User: The target is a bacterial DUF433 domain-containing protein.

Target sequence: MNKYIEIDPLRCNGKPVIRGTRIPITIILDQLVETESIEKLLKKYPELTYSQVKGVLAYCHSMINHTELEQV

Starting minibinder sequence: DEEKELEKALKEAEEEKEKDDDDEEDDEIILNKLVKALALALRMVLRLQRNGDMDDEKNRKKFEKIRKFNQKAFKLYKEVVKKMEN

Computed backbone of the complex, before any changes:
């Protein structure tokens, strides 16, 4: 698992979140599309770091390229 | 539609990179377009998994198309990030 991503089955219905936060990666994805800028995203979420956002993108790339579309 | 937005963002990033002017502001523009493409790609995959029948060949072909766009975008994204960090 990416060091920036946490999956806890007891929280957020097991959806991936940024480690150390309760922010689901889907929120980050929505904000990246809306703001079209990592810098604007970080201004809206000052608790986040550039490295955490890069970690979300790396996790997403790994998931798309190594995931089978069998569930949920 | 999101697929066309993804293709547009990736194409615009590729065109900007080909200009071969080493303006740091251009690197940020390229980065932001690639980040949008990456985010769109995953959102589309998640929507397919949530709402789509993955036994349907059309949905699987759409997923593979999105995967190819993500691979292209991520490769360029990593190159740009490395350049900006130097």
């Amino acid at each position: 698992m990416n060091k920036y991503i946490e999956i806890d089955p007891l929280r957020c219905n097991g959806k991936p979140v940024i480690r150390g936060t309760r922010i689901p990666i889907t929120i980050i994805l929505d904000q990246l599309v809306e703001t079209e800028s990592i810098e604007k995203l970080l201004k809206k979420y000052p608790e986040l770091t550039y490295s955490q956002v890069k970690g979300v993108l790396a996790y997403c790339h790994s998931m798309i390229n190594h995931t089978e579309l069998e569930q949920v | 539609d999101e697929e066309k937005e993804l293709e547009k963002a990736l194409k615009e990033a590729e065109e900007e990179k080909e200009k071969d002017d080493d303006d740091e502001e251009d690197d940020e523009i390229i980065l932001n377009k690639l980040v949008k493409a990456l985010a769109l790609a995953l959102r589309m995959v998640l929507r397919l998994q949530r709402n789509g029948d993955m036994d349907d060949e059309k949905n699987r072909k759409k997923f593979e198309k999105i995967r190819k766009f993500n691979q292209k975008a991520f490769k360029l994204y990593k190159e740009v990030v490395k350049k900006m960090e130097n």

Reply: Every structure and effect described here is a prediction, and none rests on a binding measurement.

User: What happens if the binder takes N to D at position 32 and K to R at position 72?

Reply: The pair is predicted to be neutral. In the binder's second helix, D32 rests against target E36 and S37 just as N32 does, despite the added charge. Position 72, in the third helix, makes no lasting contact with either side chain. The starting design remains the running best.

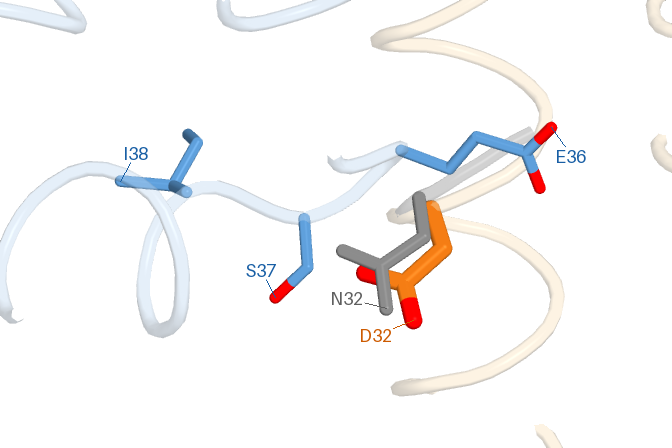
N to D at binder position 32 near target E36, S37 and I38, with the old side chain gray, the new one orange and target residues blue. The close-ups each come from a single predicted structure, whose polar contacts are dashed; some don't hold up in repeat predictions, and the text doesn't count them.

User: How about V to A at position 45, Q to N at position 71 and F to Y at position 74?

Reply: This is expected to be a stronger binder, and it becomes the running best. A45, in the second helix, only grazes target I64, which V45 contacts more fully. In the third helix, N71 keeps the hydrogen bond to target N65, and Y74 keeps a ring against target A58 and H61. Binder L42 also reaches target L57, and binder R67 gains a hydrogen bond to target N65. No single replacement can be credited.

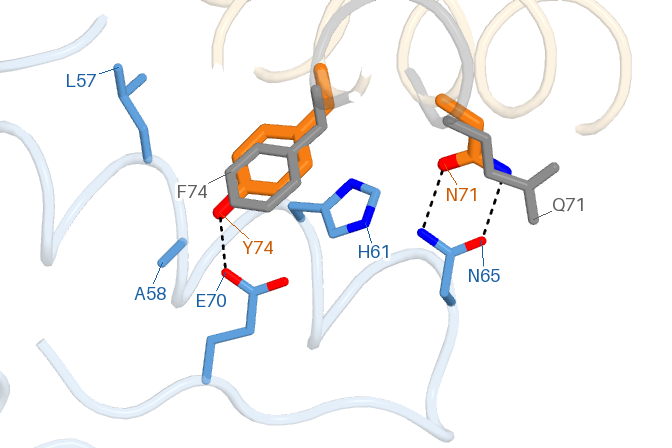
F to Y at position 74 and Q to N at position 71, with target L57, A58, H61 and N65.

User: And A to V at position 45 with Y to E at position 74?

Reply: The predicted effect is strongly negative. V45 regains its contact with target I64, but E74 touches only H61, losing A58. Binder Y77 leaves target L57, the salt bridge from binder E85 to target K54 breaks, and binder R67 loses its hydrogen bond. Since valine at 45 merely restores the starting residue, the likelier cause is a charge in place of the ring.

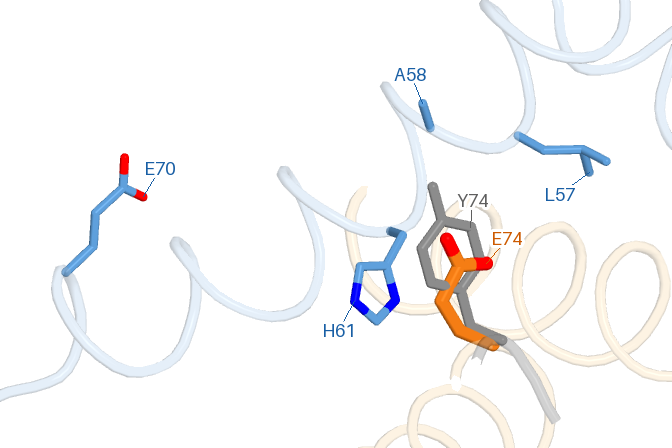
Y to E at position 74, with target L57, A58 and H61.

User: What do L to D at position 38 and A to E at position 39 do?

Reply: They are predicted to be severely deleterious. In the running best, these second-helix residues meet target L57 and L32, respectively. With both acids present, the binder cannot be placed reliably, so the new contacts are unknown. Burying carboxylates against leucines would plausibly be costly.

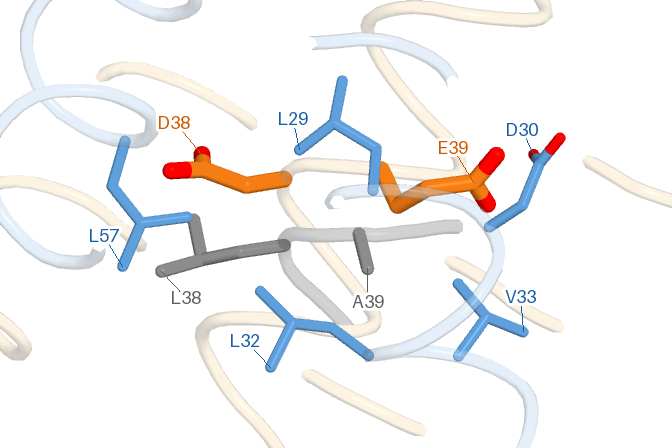
A to E at position 39 and L to D at position 38, with target L29, L32, V33 and L57.

User: Suppose we make Y to L at position 74 and Y to Q at position 77.

Reply: A weaker binder is expected. L74 holds target H61 but not A58, and Q77, further along the third helix, gives up the tyrosine's contact with target L57. Binder N32, L38 and R67 lose interactions too. Broad rings may cover this patch better than smaller side chains can.

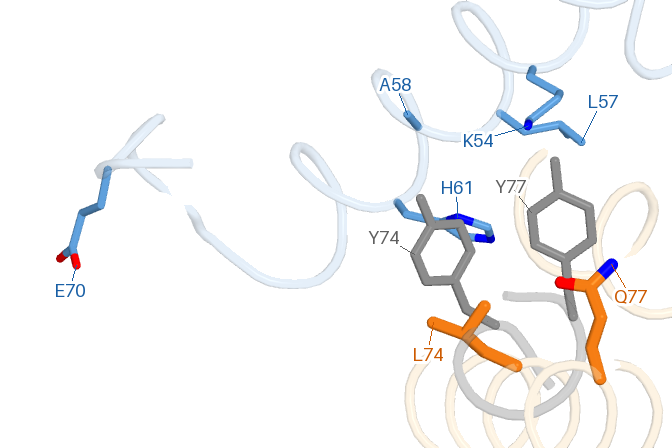
Y to L at position 74 and Y to Q at position 77, with target K54, L57, A58 and H61.

User: What about L to Y at position 40 and R to F at position 43?

Reply: The predicted effect is negative. Y40, in the second helix, lies against target V33 as the leucine does. R43, however, spans target L29 and V33 and forms a salt bridge with D30, whereas F43 only brushes T26 and L29. Binder R67 also loses its hydrogen bond. The missing charge pair is a plausible cause.

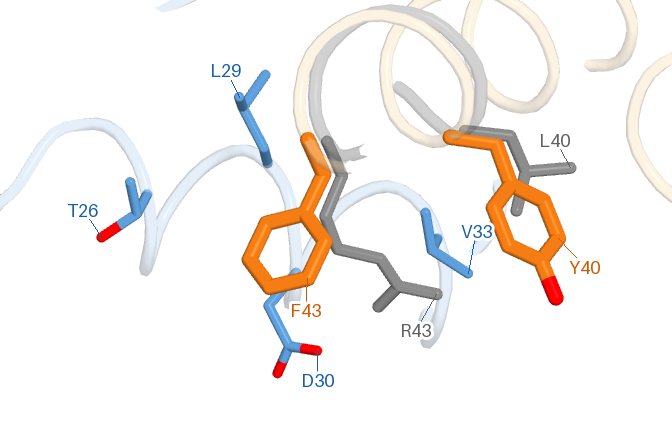
R to F at position 43 and L to Y at position 40, with target T26, L29, D30 and V33.

User: How do Q to A at position 49 and E to Q at position 85 fare?

Reply: Together they are predicted to be neutral. Q49, in the second helix, has no stable partner in the running best, and A49 just skims target L69. Near the binder's C-terminus, Q85 trades the salt bridge with target K54 for a faint touch, suggesting that this bridge contributes little.

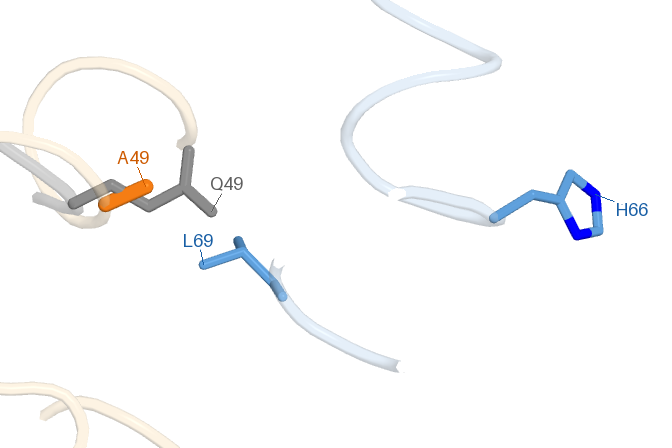
Q to A at position 49, with target H66 and L69.

User: And R to Y at position 43 with F to Y at position 63?

Reply: This pair is predicted to be deleterious. Y43 makes only slight contact with target L29 and D30, and the salt bridge is gone. In the third helix, Y63 grazes target I64 and T67, where F63 sits firmly against I64. Again, a ring seems a poor substitute for the arginine.

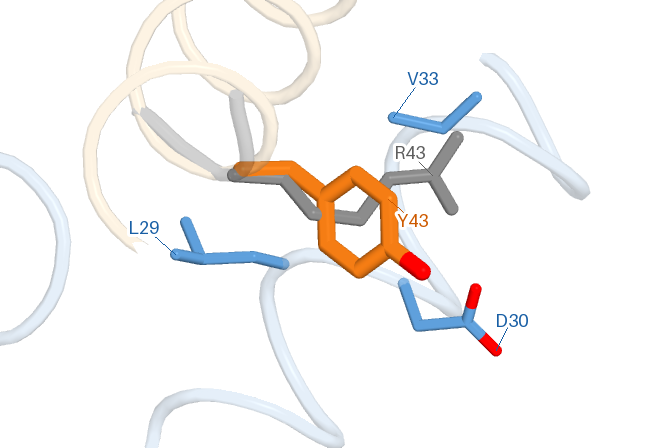
R to Y at position 43, with target L29, D30 and V33.

User: What follows from L to M at position 42 and E to K at position 57?

Reply: The predicted effect is positive, and both replacements enter the running best. M42, in the second helix, keeps the leucine's contacts with target L29, L57, C60 and I64 and adds H61. Binder position 57, in the third helix, stays off the interface. Binder R67 switches its hydrogen bonding from target N65 to the backbone of I64 and T67, while binder Y74 gains contact with target L57 and binder L38 loses it. Flexible methionine may fit this pocket better, though the charge reversal could also contribute.

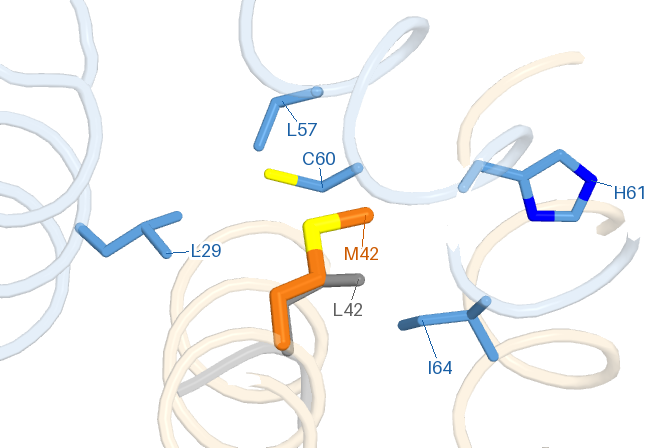
L to M at position 42, with target L29, L57, C60, H61 and I64.

User: What about L to Q at position 46 and Y to F at position 74?

Reply: No real change is predicted. L46, in the second helix, leans on target M63, while Q46 lightly touches I25, T26, L29 and C60. F74 loses target L57 but keeps A58 and H61, so the ring appears to matter more than the hydroxyl.

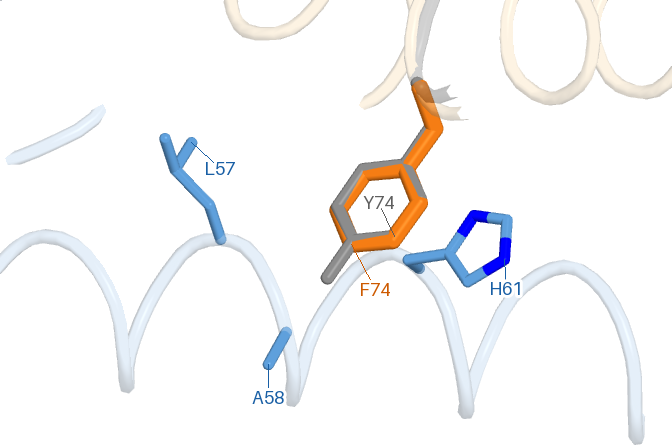
Y to F at position 74, with target L57, A58 and H61.

User: Take M to L at position 42, R to I at position 43 and Q to L at position 49.

Reply: That design is expected to be a weaker binder. L42 drops target L57 and H61. I43 lies against target L29 and D30 but cannot form the salt bridge, and L49 touches target T67 without the hydrogen bond Q49 now makes there. Binder A45 and R67 also lose packing against target I64, although binder L38 regains target L57. Any of the replacements could share the cost.

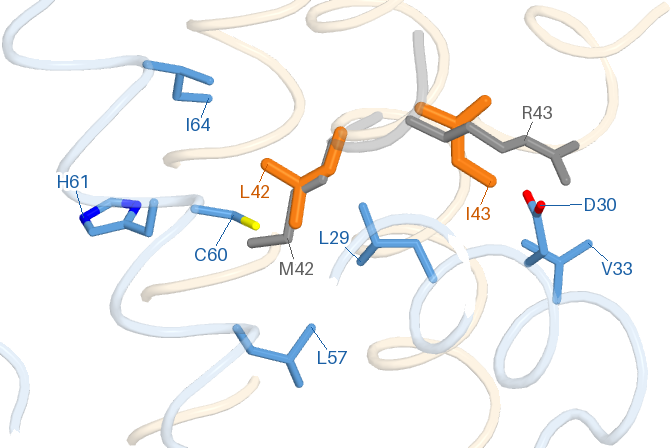
M to L at position 42 and R to I at position 43, with target L29, D30, V33, L57 and H61.

User: And A to V at position 39, M to V at position 42 and R to M at position 67?

Reply: The combination is predicted to be deleterious. V39 adds target V33 to the alanine's L29 and L32, but the shorter V42 reaches only C60 and I64. M67, in the third helix, touches target I64 and N65 without the arginine's backbone hydrogen bonds. Binder L31, N32 and V35 gain contacts while L40 and F63 lose some, hinting that the binder shifts away from an underfilled pocket.

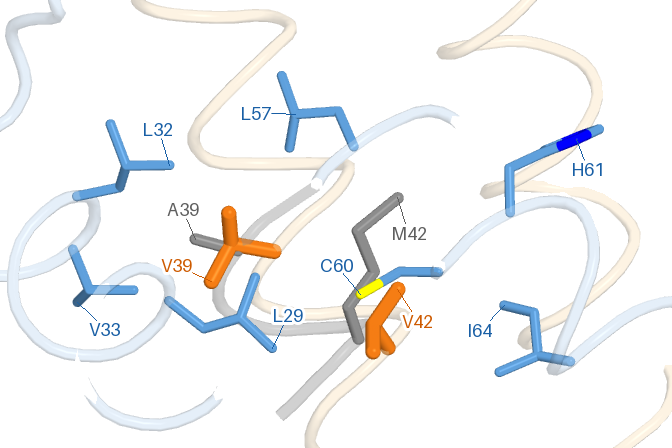
M to V at position 42 and A to V at position 39, with target L29, L32, V33, C60 and I64.

User: How does M to L at position 42 do alongside Y to T at position 74?

Reply: A much weaker binder is expected. L42 loses only target H61. T74 hydrogen-bonds to H61 but leaves target L57 and A58, and binder Y77 and E85 lose their partners, as they do with glutamate at 74. Leucine at 42 is tolerated in earlier designs, so the missing ring probably accounts for much of the drop.

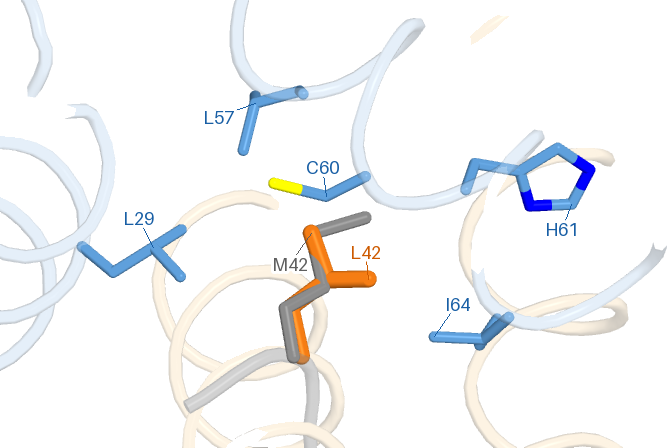
M to L at position 42, with target L29, L57, C60, H61 and I64.

User: What of N to D at position 32 with L to M at position 46?

Reply: The predicted effect is neutral. D32 keeps target S37 but loses E36, while M46 keeps target M63 and adds I25. Both positions seem to allow some variation, and the running best stands.

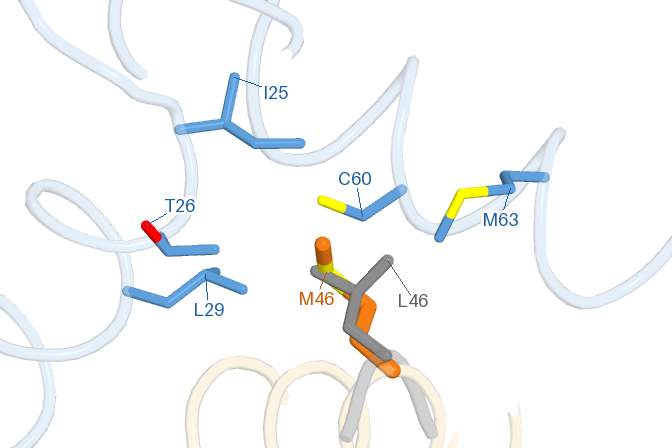
L to M at position 46, with target I25, L29 and M63.

User: And F to Y at position 63 with Y to F at position 77?

Reply: Binding is predicted to stay about the same. Y63 keeps target I64 and T67 and adds a hydrogen bond to the I64 backbone, but binder R67 loses its own backbone bonds, perhaps an even trade. F77 keeps target L57 and adds I38. This tolerance of Y63 suggests that position 43 drives the loss in round 8.

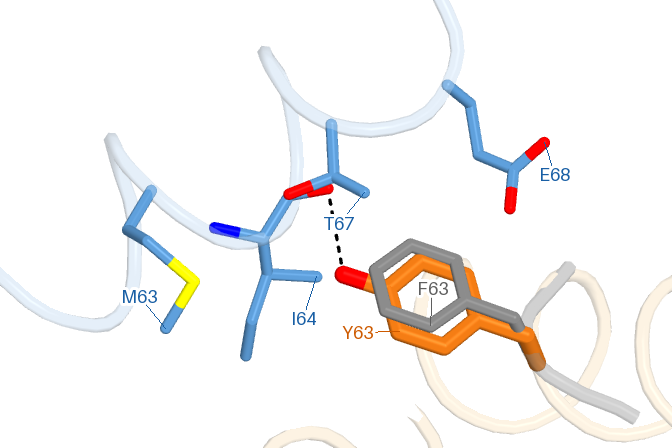
F to Y at position 63, with target M63, I64 and T67.

User: What happens with D to S at position 1 and E to L at position 64?

Reply: These replacements are predicted to be beneficial and join the running best. Position 1, in the binder's N-terminal loop, is clear of the target either way. In the third helix, E64 has no lasting partner, but L64 settles against target L69. That hydrophobic contact is the likelier explanation, though its effect is not isolated.

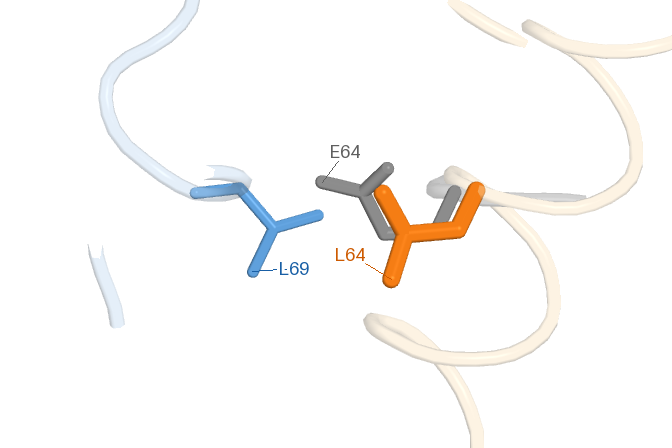
E to L at position 64, with target L69.

User: How about A to Y at position 39 and R to S at position 67?

Reply: The predicted effect is strongly negative, and no trustworthy bound arrangement emerges. In the running best, A39 nestles against target L29 and L32, where tyrosine may not fit. R67 contacts target I64 and N65 and hydrogen-bonds to the I64 backbone, a reach that serine probably lacks.

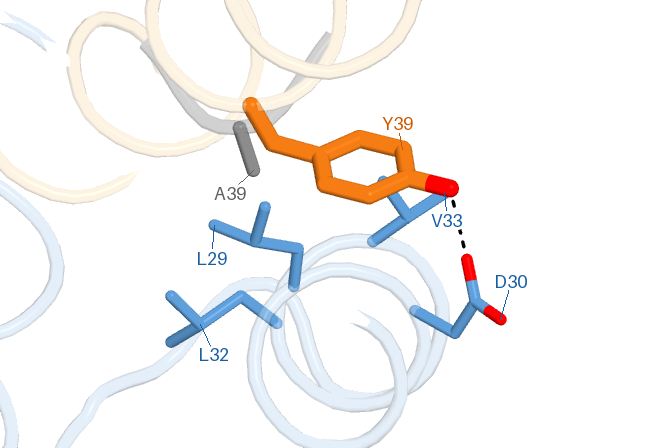
A to Y at position 39, with target L29, D30, L32 and V33.

User: And L to K at position 38, L to A at position 46 and L to W at position 64?

Reply: This is expected to be a far weaker binder. K38 puts a charged side chain against target L57, which the leucine only grazes. A46 no longer reaches target M63, while W64 keeps target L69. Binder N70 gains target I64, but binder M42 loses target L57 and H61. The changes on either side of M42 may unsettle its fit, though their shares cannot be separated.

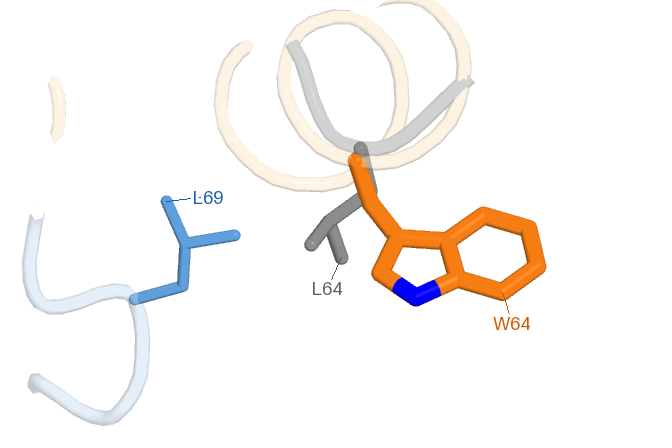
L to W at position 64, with target L69.

User: Which design is best overall?

Reply: The one from round 16, which also carries the replacements from rounds 2 and 9. It is expected to be a far stronger binder than the start, and its interface is modelled with confidence.

Final sequence: SEEKELEKALKEAEEEKEKDDDDEEDDEIILNKLVKALALAMRMALRLQRNGDMDDKKNRKKFLKIRKFNNKAYKLYKEVVKKMEN

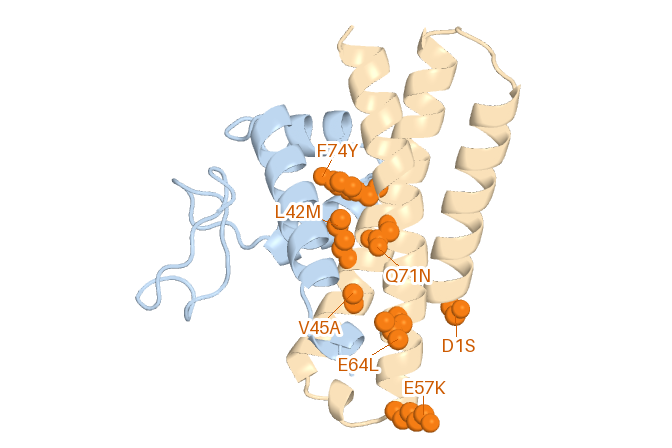
The whole final complex, with the target pale blue, the binder pale orange and side chains that differ from the start as orange spheres.

User: What does this target want from a binder?

Reply: The predictions favor a largely hydrophobic face on the second and third helices, supported by polar contacts. They favor methionine at binder position 42, among target L29, L57, C60, H61 and I64, and a small residue at 39, against target L29 and L32. Tyrosine or phenylalanine suits 74, over target A58 and H61, and also 63 and 77. Leucine suits 64, beside target L69. Arginine is favored at 43, pairing with target D30, and at 67, reaching the backbone of target I64. Binder positions 32, 49 and 85 look more forgiving, and 46 accepts leucine, methionine or glutamine.

The predictions argue against charges at 38 or 39, a bulky ring at 39, short side chains at 42 or 46, and giving up the ring at 74 or either arginine. Because the replacements come in groups, the firmest lessons are those that recur: keep an aromatic residue at 74 and arginine at 43.